The target was the YlqD protein from Brochothrix. Its binding site combined helices, carrying both hydrophobic and charged side chains, with neighbouring β-strands.

Target sequence: MNILQRIQVKRVLTTEALEHIQESFDLKKKQLQMEIEQLKFQQKKQLHLSKQPEDKITAYFVNEIEKREEQLAIIVYEGDQLNILPLGSEIIEREVEALVPIKVGDQWSSIQTNKEIVIKDDIIIEIRTR

Starting nanobody (VHH) sequence: EVQLVESGGGLVQPGGSLRLSCAASGVTSSNYRMGWFRQAPGKGREFVATHDTDYGGGRTNYADSVKGRFTISRDNAGNSVYLQMNSLRAEDTAVYYCLFSPLDYAGLGGENAYWGQGTQVTVSS

A model of the two together, with the target as the first chain:
């Protein structure tokens, strides 16, 4: 019988890893900024041309812009946090699931141990049991 | 689904203090980040303070603009976070938003983040 076990994947923050993550953040920032500007432009156009009431138009666009502002704030924050972490720090990258075979006679506490995978520059360097 | 309720905002004189509260309900993870961001009229939303439960050993972080004046704390019995704001200034006037983000998923951006509706803080003489 198999059960699912969640395993954290941690990445060692090397210079190369930091550069790749920051490039990803910069691309996401740029995309969100462009979407916000497009929404502001569409709002202005709709207010002058639409048959809908101004309250409905404003509420829709304010909500859509707020969603992007929220995502942008998180990306800026996470980018700033990465810049102050020492190189060699481990950051949580993702969580994966593993199928773990179990049978009668197994120690339950041994199955319940937390496991972590540590990667450095695309190489698994450690598999921890906590 | 996580729901956040902020409270504690209001009008205060420069040099005064306020304490913000954020209660999270519907939390299914024991490992998460909570914190505060703020947004002044016509400006983007900016980081103020965060507190992690288990990730990083209960780490706290502060924006440079609030270090020494603001203190974030957590109620370990409940899923609540507090922001003690001392020595308030006009520049602190903003809507303050509570953030909740699970730490068992480290995706980029705010895709798994939850936000409160905000509480107004106004610092005026």

Residues are numbered sequentially along each chain, not by an antibody scheme. All structures and binding effects were computed, and none was checked by experiment.

## Variant 1: D104G

D104G, in the binder's CDR3, ranked higher than the starting design. Asp104 had sat near the target's Glu95, so removing its negative charge probably relieved repulsion. Glycine only grazed target residues 92–94, while the binder's Leu103 gained packing against Ile92 and its Tyr105 a hydrogen bond to the target's Arg11. This became the running best.

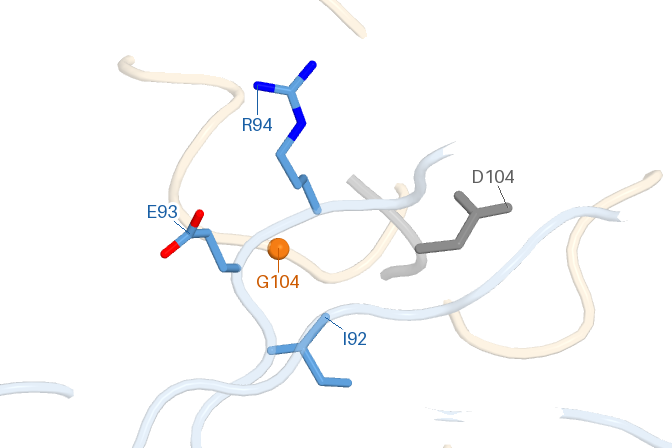
D104G near target Ile92, Glu93 and Arg94 (blue), with the old residue gray, the new one orange and the old binder laid onto the new pose. These views use one predicted model apiece and draw its polar contacts as dashes; the text follows the consensus of the predictions, so the two can differ.

## Variant 2: S101R

S101R, also in CDR3, was predicted to be neutral. Serine had made no lasting target contact, whereas arginine formed a salt bridge with the target's Glu78. The charge pair brought no clear gain, and the running best stood.

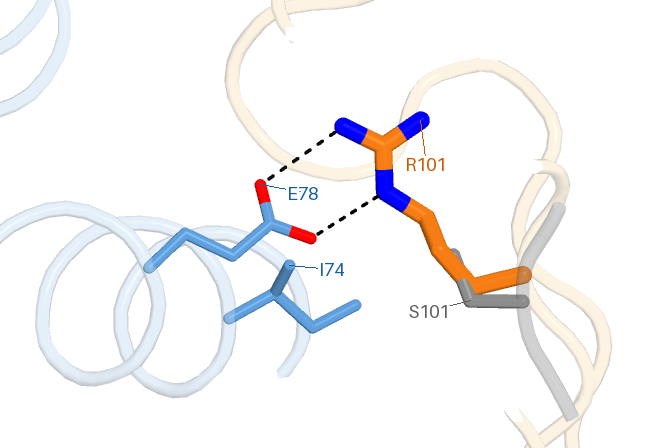
S101R beside target Ile74 and Glu78.

## Variant 3: N31L + G104M

Computed binding went down with N31L + G104M, and the pair was dropped. In CDR1, Leu31 traded a faint contact with the target's Gln8 for packing on Ile92. Met104 found no stable partner, and the contacts recently gained by binder Leu103 and Tyr105 disappeared. Its bulk may have disturbed CDR3, although neither substitution was tested alone.

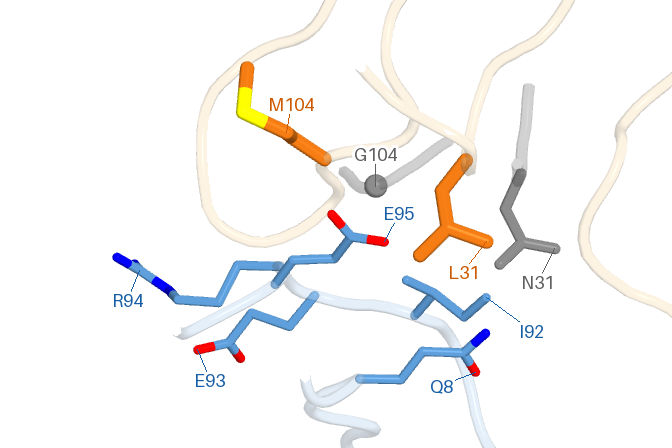
N31L + G104M with target Gln8 and Ile92 through Glu95.

## Variant 4: N31H

N31H scored level with the running best and was not kept. Histidine packed against the target's Gln8 and hydrogen-bonded to it, where asparagine had only brushed it. The contacts did not explain why this earned nothing.

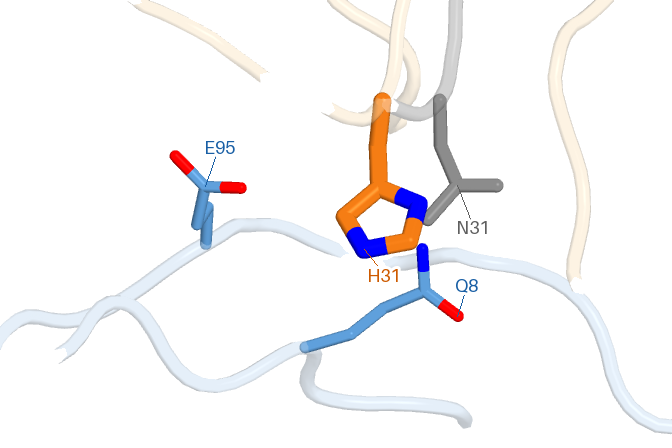
N31H with target Gln8 and Glu95.

## Variant 5: T50N + G109Q

T50N + G109Q ranked far lower and was discarded. In CDR2, Asn50 preserved threonine's contacts with the target's Tyr77 and added a hydrogen bond to Gln81, while CDR3's Gln109 hardly reached the target. In the framework, however, Phe37 lost its packing on target Ala73 and Arg45 its salt bridge to target Glu66, suggesting a poorer seat on that helix.

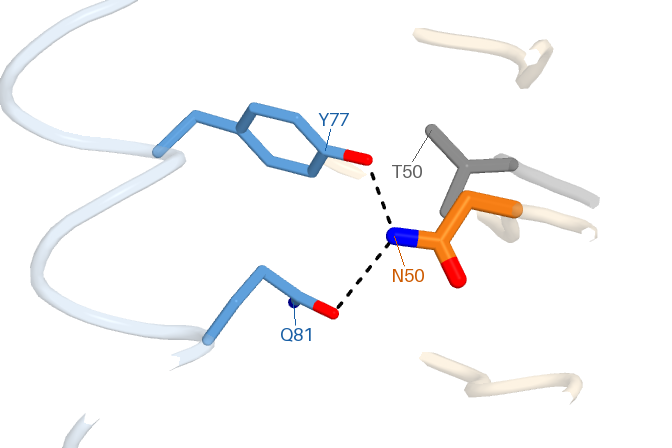
T50N beside target Tyr77 and Gln81.

## Variant 6: R33Y + S101R

R33Y + S101R was predicted to be beneficial, and both were carried forward. In CDR1, Tyr33 still lay against the target's Tyr77 but replaced arginine's salt bridge to Glu78 with a hydrogen bond. Binder Arg101 supplied that bridge and packed on target Ile74. Since S101R alone had been neutral, the gain seemed to require Tyr33, perhaps because it spared neighbouring arginines from competing for the same glutamate.

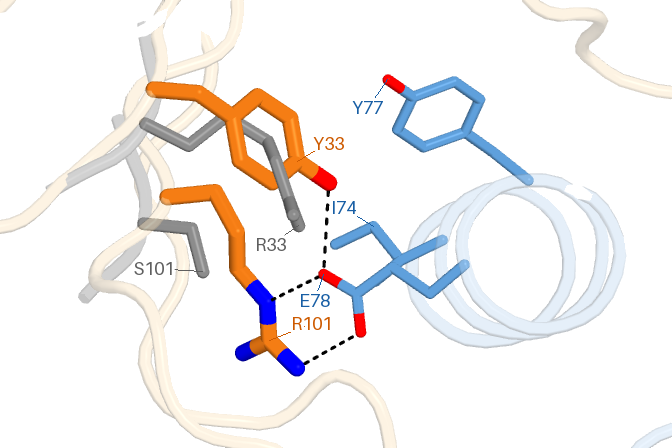
R33Y + S101R with target Ile74, Tyr77 and Glu78.

## Variant 7: G109W

G109W left computed binding essentially unchanged. Tryptophan rested against the target's Ser24 and Lys28, where glycine had made only glancing contacts. This CDR3 position evidently had room for a large ring without rewarding it, and glycine stayed.

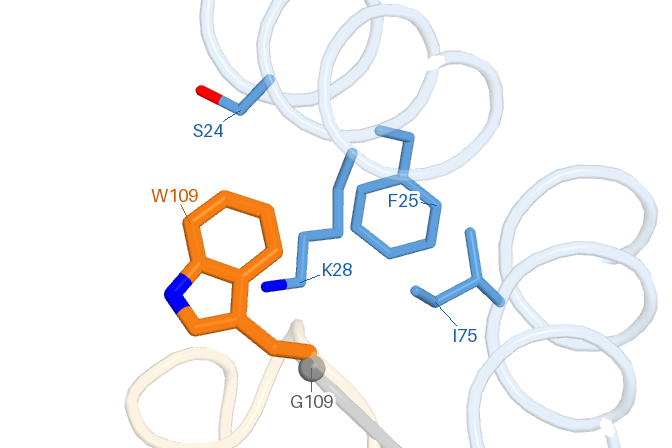
G109W among target Ser24, Phe25, Lys28 and Ile75.

## Variant 8: G104S

G104S ranked alongside the running best and was not adopted. Like glycine, serine merely skimmed the target strand around Ile92 and Glu93. A small, uncharged residue appeared to be enough here.

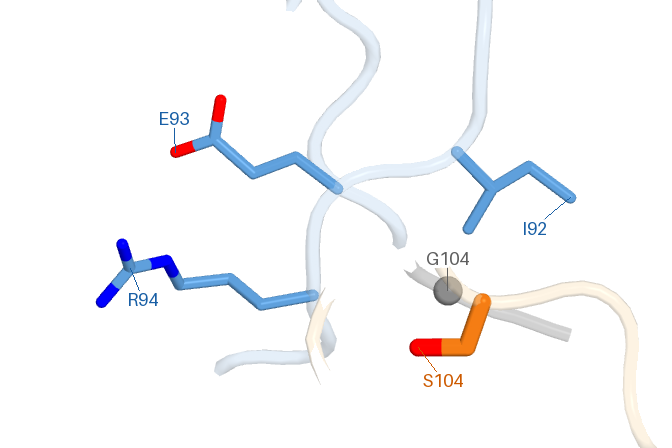
G104S near target Ile92, Glu93 and Arg94.

## Variant 9: L103W + L108I

The CDR3 pair L103W + L108I was predicted to be neutral, so both leucines remained. Trp103 covered the target's Ile92 as leucine had. Ile108 largely lost leucine's packing on target Phe25, and the backbone hydrogen bond between binder Ala106 and target Glu93 vanished, at no evident net cost.

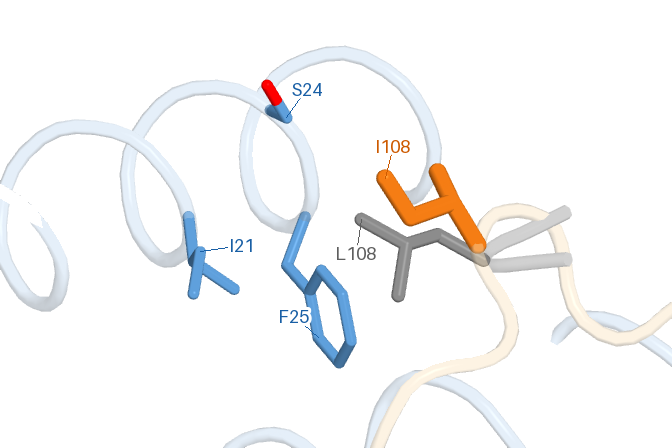
L108I near target Ile21, Ser24 and Phe25.

## Variant 10: Y55L + L108I

Y55L + L108I scored about the same as the running best, which was retained. Neither residue at CDR2 position 55 engaged the target steadily. Ile108 again drew away from target Phe25, and binder Tyr105 and Ala106 lost backbone hydrogen bonds to target Ile92 and Glu93, respectively. Why these losses were tolerated was unclear.

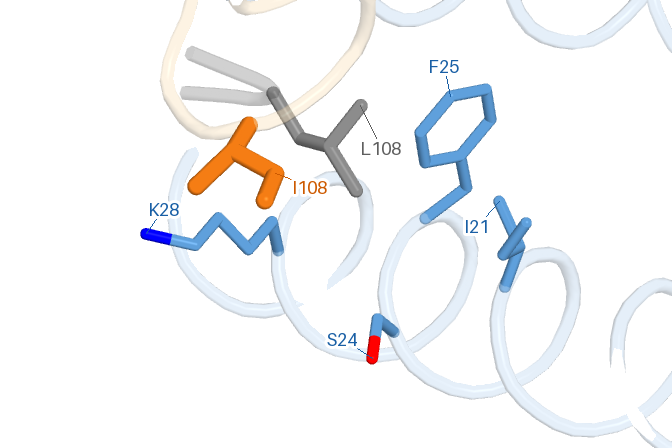
L108I with target Ile21, Ser24, Phe25 and Lys28.

## Variant 11: Y33F + A106I

With Y33F + A106I, computed binding went down sharply, and neither was kept. Phe33 stayed against the target's Tyr77 but lacked the hydroxyl that had bonded to Glu78. In CDR3, Ile106 reached target Leu82 and Ile91, while backbone hydrogen bonds from binder positions 105 and 106 to the strand were lost. The missing hydroxyl, the bulky branched side chain or both could have been responsible.

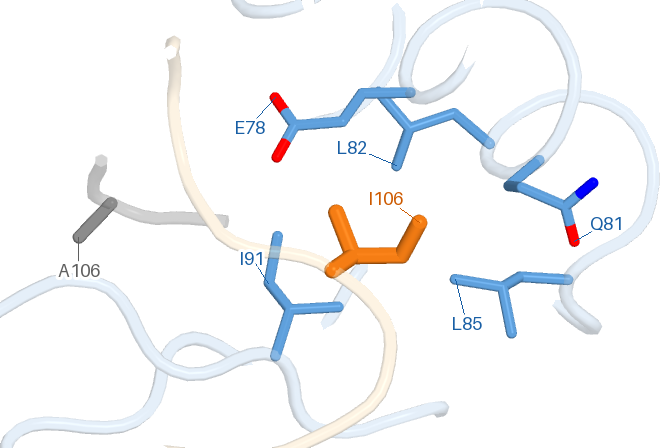
A106I near target Leu82, Leu85 and Ile91, with the old binder laid onto the new pose.

## Variant 12: G110M

G110M, in CDR3, made no clear difference to the ranking and was set aside. Methionine turned glycine's faint contacts with the target's Gln71 and Ile74 into packing, but binder Ala106 lost its backbone bond to target Glu93. The effects may have cancelled.

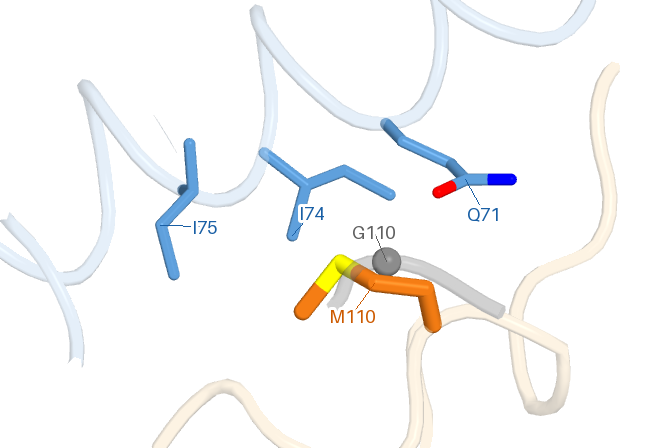
G110M beside target Gln71, Ile74 and Ile75.

## Variant 13: N31S + P102V

N31S + P102V scored above the running best and replaced it. Asn31 had by now been resting on the target's Ile92, whereas serine hydrogen-bonded to Gln8. Neither proline nor valine at CDR3 position 102 held a target contact, yet binder Tyr105 and Ala106 gained packing on target Ile92 and Arg94. Removing proline may have let the loop settle, but its contribution was not isolated.

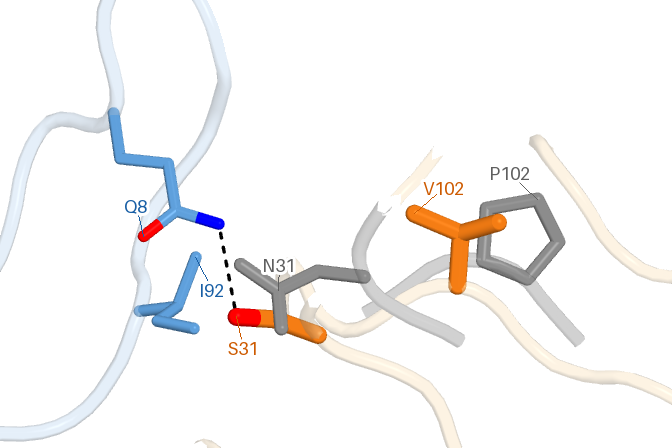
N31S + P102V with target Gln8 and Ile92.

## Variant 14: A106Q + L108Y

A106Q + L108Y was predicted to be deleterious and went no further. Gln106 preserved alanine's strand contacts. Tyr108 retained the target's Lys28 but gave up leucine's packing on Ser24 and Phe25 and its backbone hydrogen bond to Gln71. This hinted at a poor fit for the aromatic ring, without ruling out a cost from glutamine.

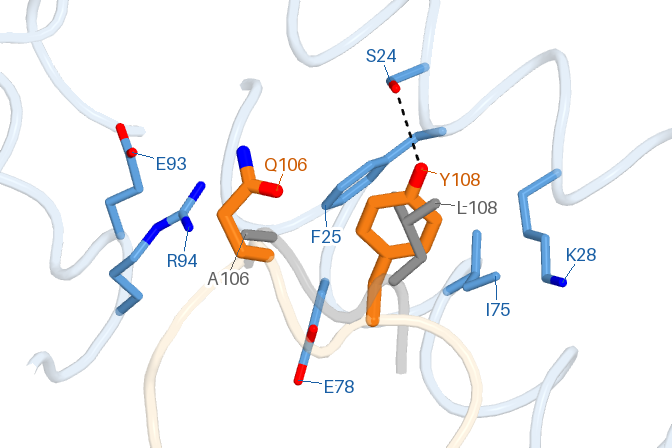
A106Q + L108Y with target Ser24, Phe25, Lys28, Glu93 and Arg94.

## Variant 15: T50V + Y55N

Computed binding held steady with T50V + Y55N, leaving the running best in place. Valine, shaped like threonine, kept the packing on the target's Tyr77 without the hydrogen bond, so shape probably mattered more than polarity. Asn55 lost only tyrosine's marginal contacts with target Lys10 and Glu116.

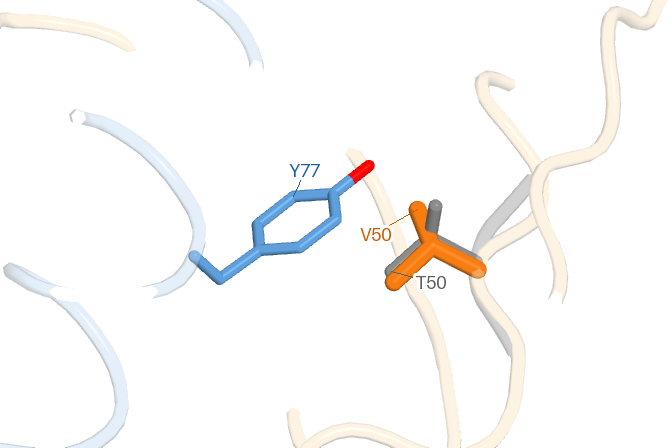
T50V beside target Tyr77.

## Variant 16: L99W

L99W, at the base of CDR3, scored far below the running best and was rejected. Leucine had packed on the target's Ile74, and tryptophan extended to Tyr77 as well. However, binder Tyr33 lost its hydrogen bond and packing with target Glu78, and binder Arg45 its packing on target Ala73. The large ring probably crowded an already filled region.

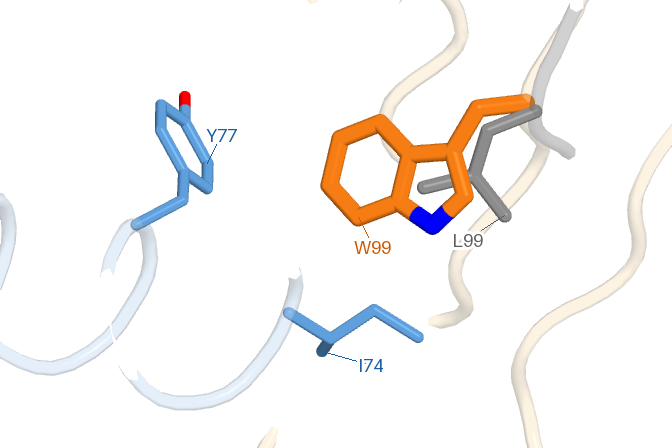
L99W against target Ile74 and Tyr77.

## Variant 17: L103F + Y105T

L103F + Y105T ranked lower and was not retained. Phe103 maintained leucine's contact with the target's Ile92. Thr105 kept the backbone pairing but lost tyrosine's hydrogen bond to target Arg11 and its broad packing, including that on Ile21, Phe25 and Ile91. Losing the tyrosine ring was the likelier cause, though it was not tested separately.

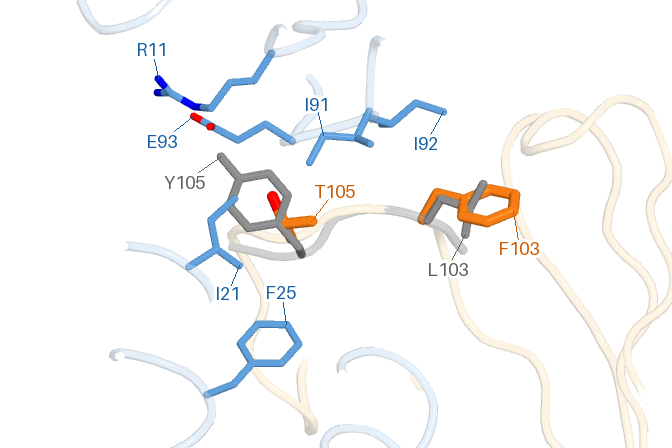
L103F + Y105T with target Arg11, Ile21, Phe25 and Ile91 through Glu93.

## The final design and what the target favored

Variant 13 was the overall best. It carried N31S + R33Y + S101R + P102V + D104G and ranked far higher than the start, with a confidently predicted interface.

Final sequence: EVQLVESGGGLVQPGGSLRLSCAASGVTSSSYYMGWFRQAPGKGREFVATHDTDYGGGRTNYADSVKGRFTISRDNAGNSVYLQMNSLRAEDTAVYYCLFRVLGYAGLGGENAYWGQGTQVTVSS

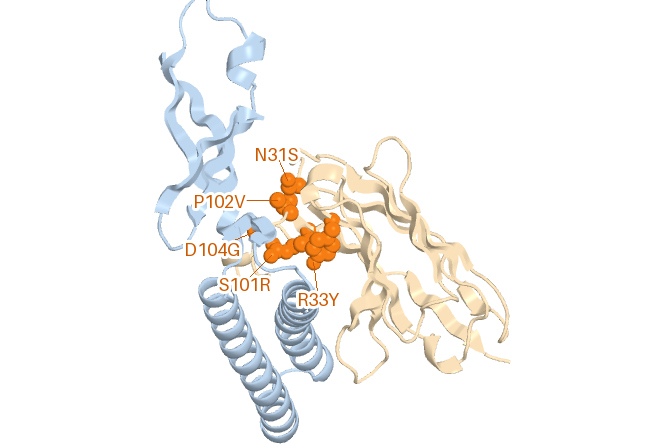
The final complex, with the target pale blue, the binder pale orange and side chains that differ from the start as orange spheres.

On the target helix bearing Ile74 and Tyr77, the predictions favored a snug, largely hydrophobic surface from binder Phe37, Phe47, Leu99 and Trp115, with threonine or valine at 50. The helix's glutamates were met by binder Tyr33 and Arg101 at Glu78, and by binder Arg45 at Glu66 and Glu70. The framework residues were never varied, so their roles were inferred from contacts alone.

Along the target strand around Ile92, the favored CDR3 paired through its backbone at 105 and 106. It had a hydrophobic residue at 103, a small uncharged one at 104, tyrosine at 105 and alanine at 106, with Leu108 reaching the target's Phe25. Binder Ser31 and Val102 were favored as a pair, while positions 55 and 110 tolerated change.

The predictions argued against aspartate at 104 and tryptophan at 99. Less directly, through paired substitutions, they disfavored removing the Tyr33 hydroxyl or the Tyr105 ring, placing asparagine at 50, and adding bulk at 104, 106 or 108.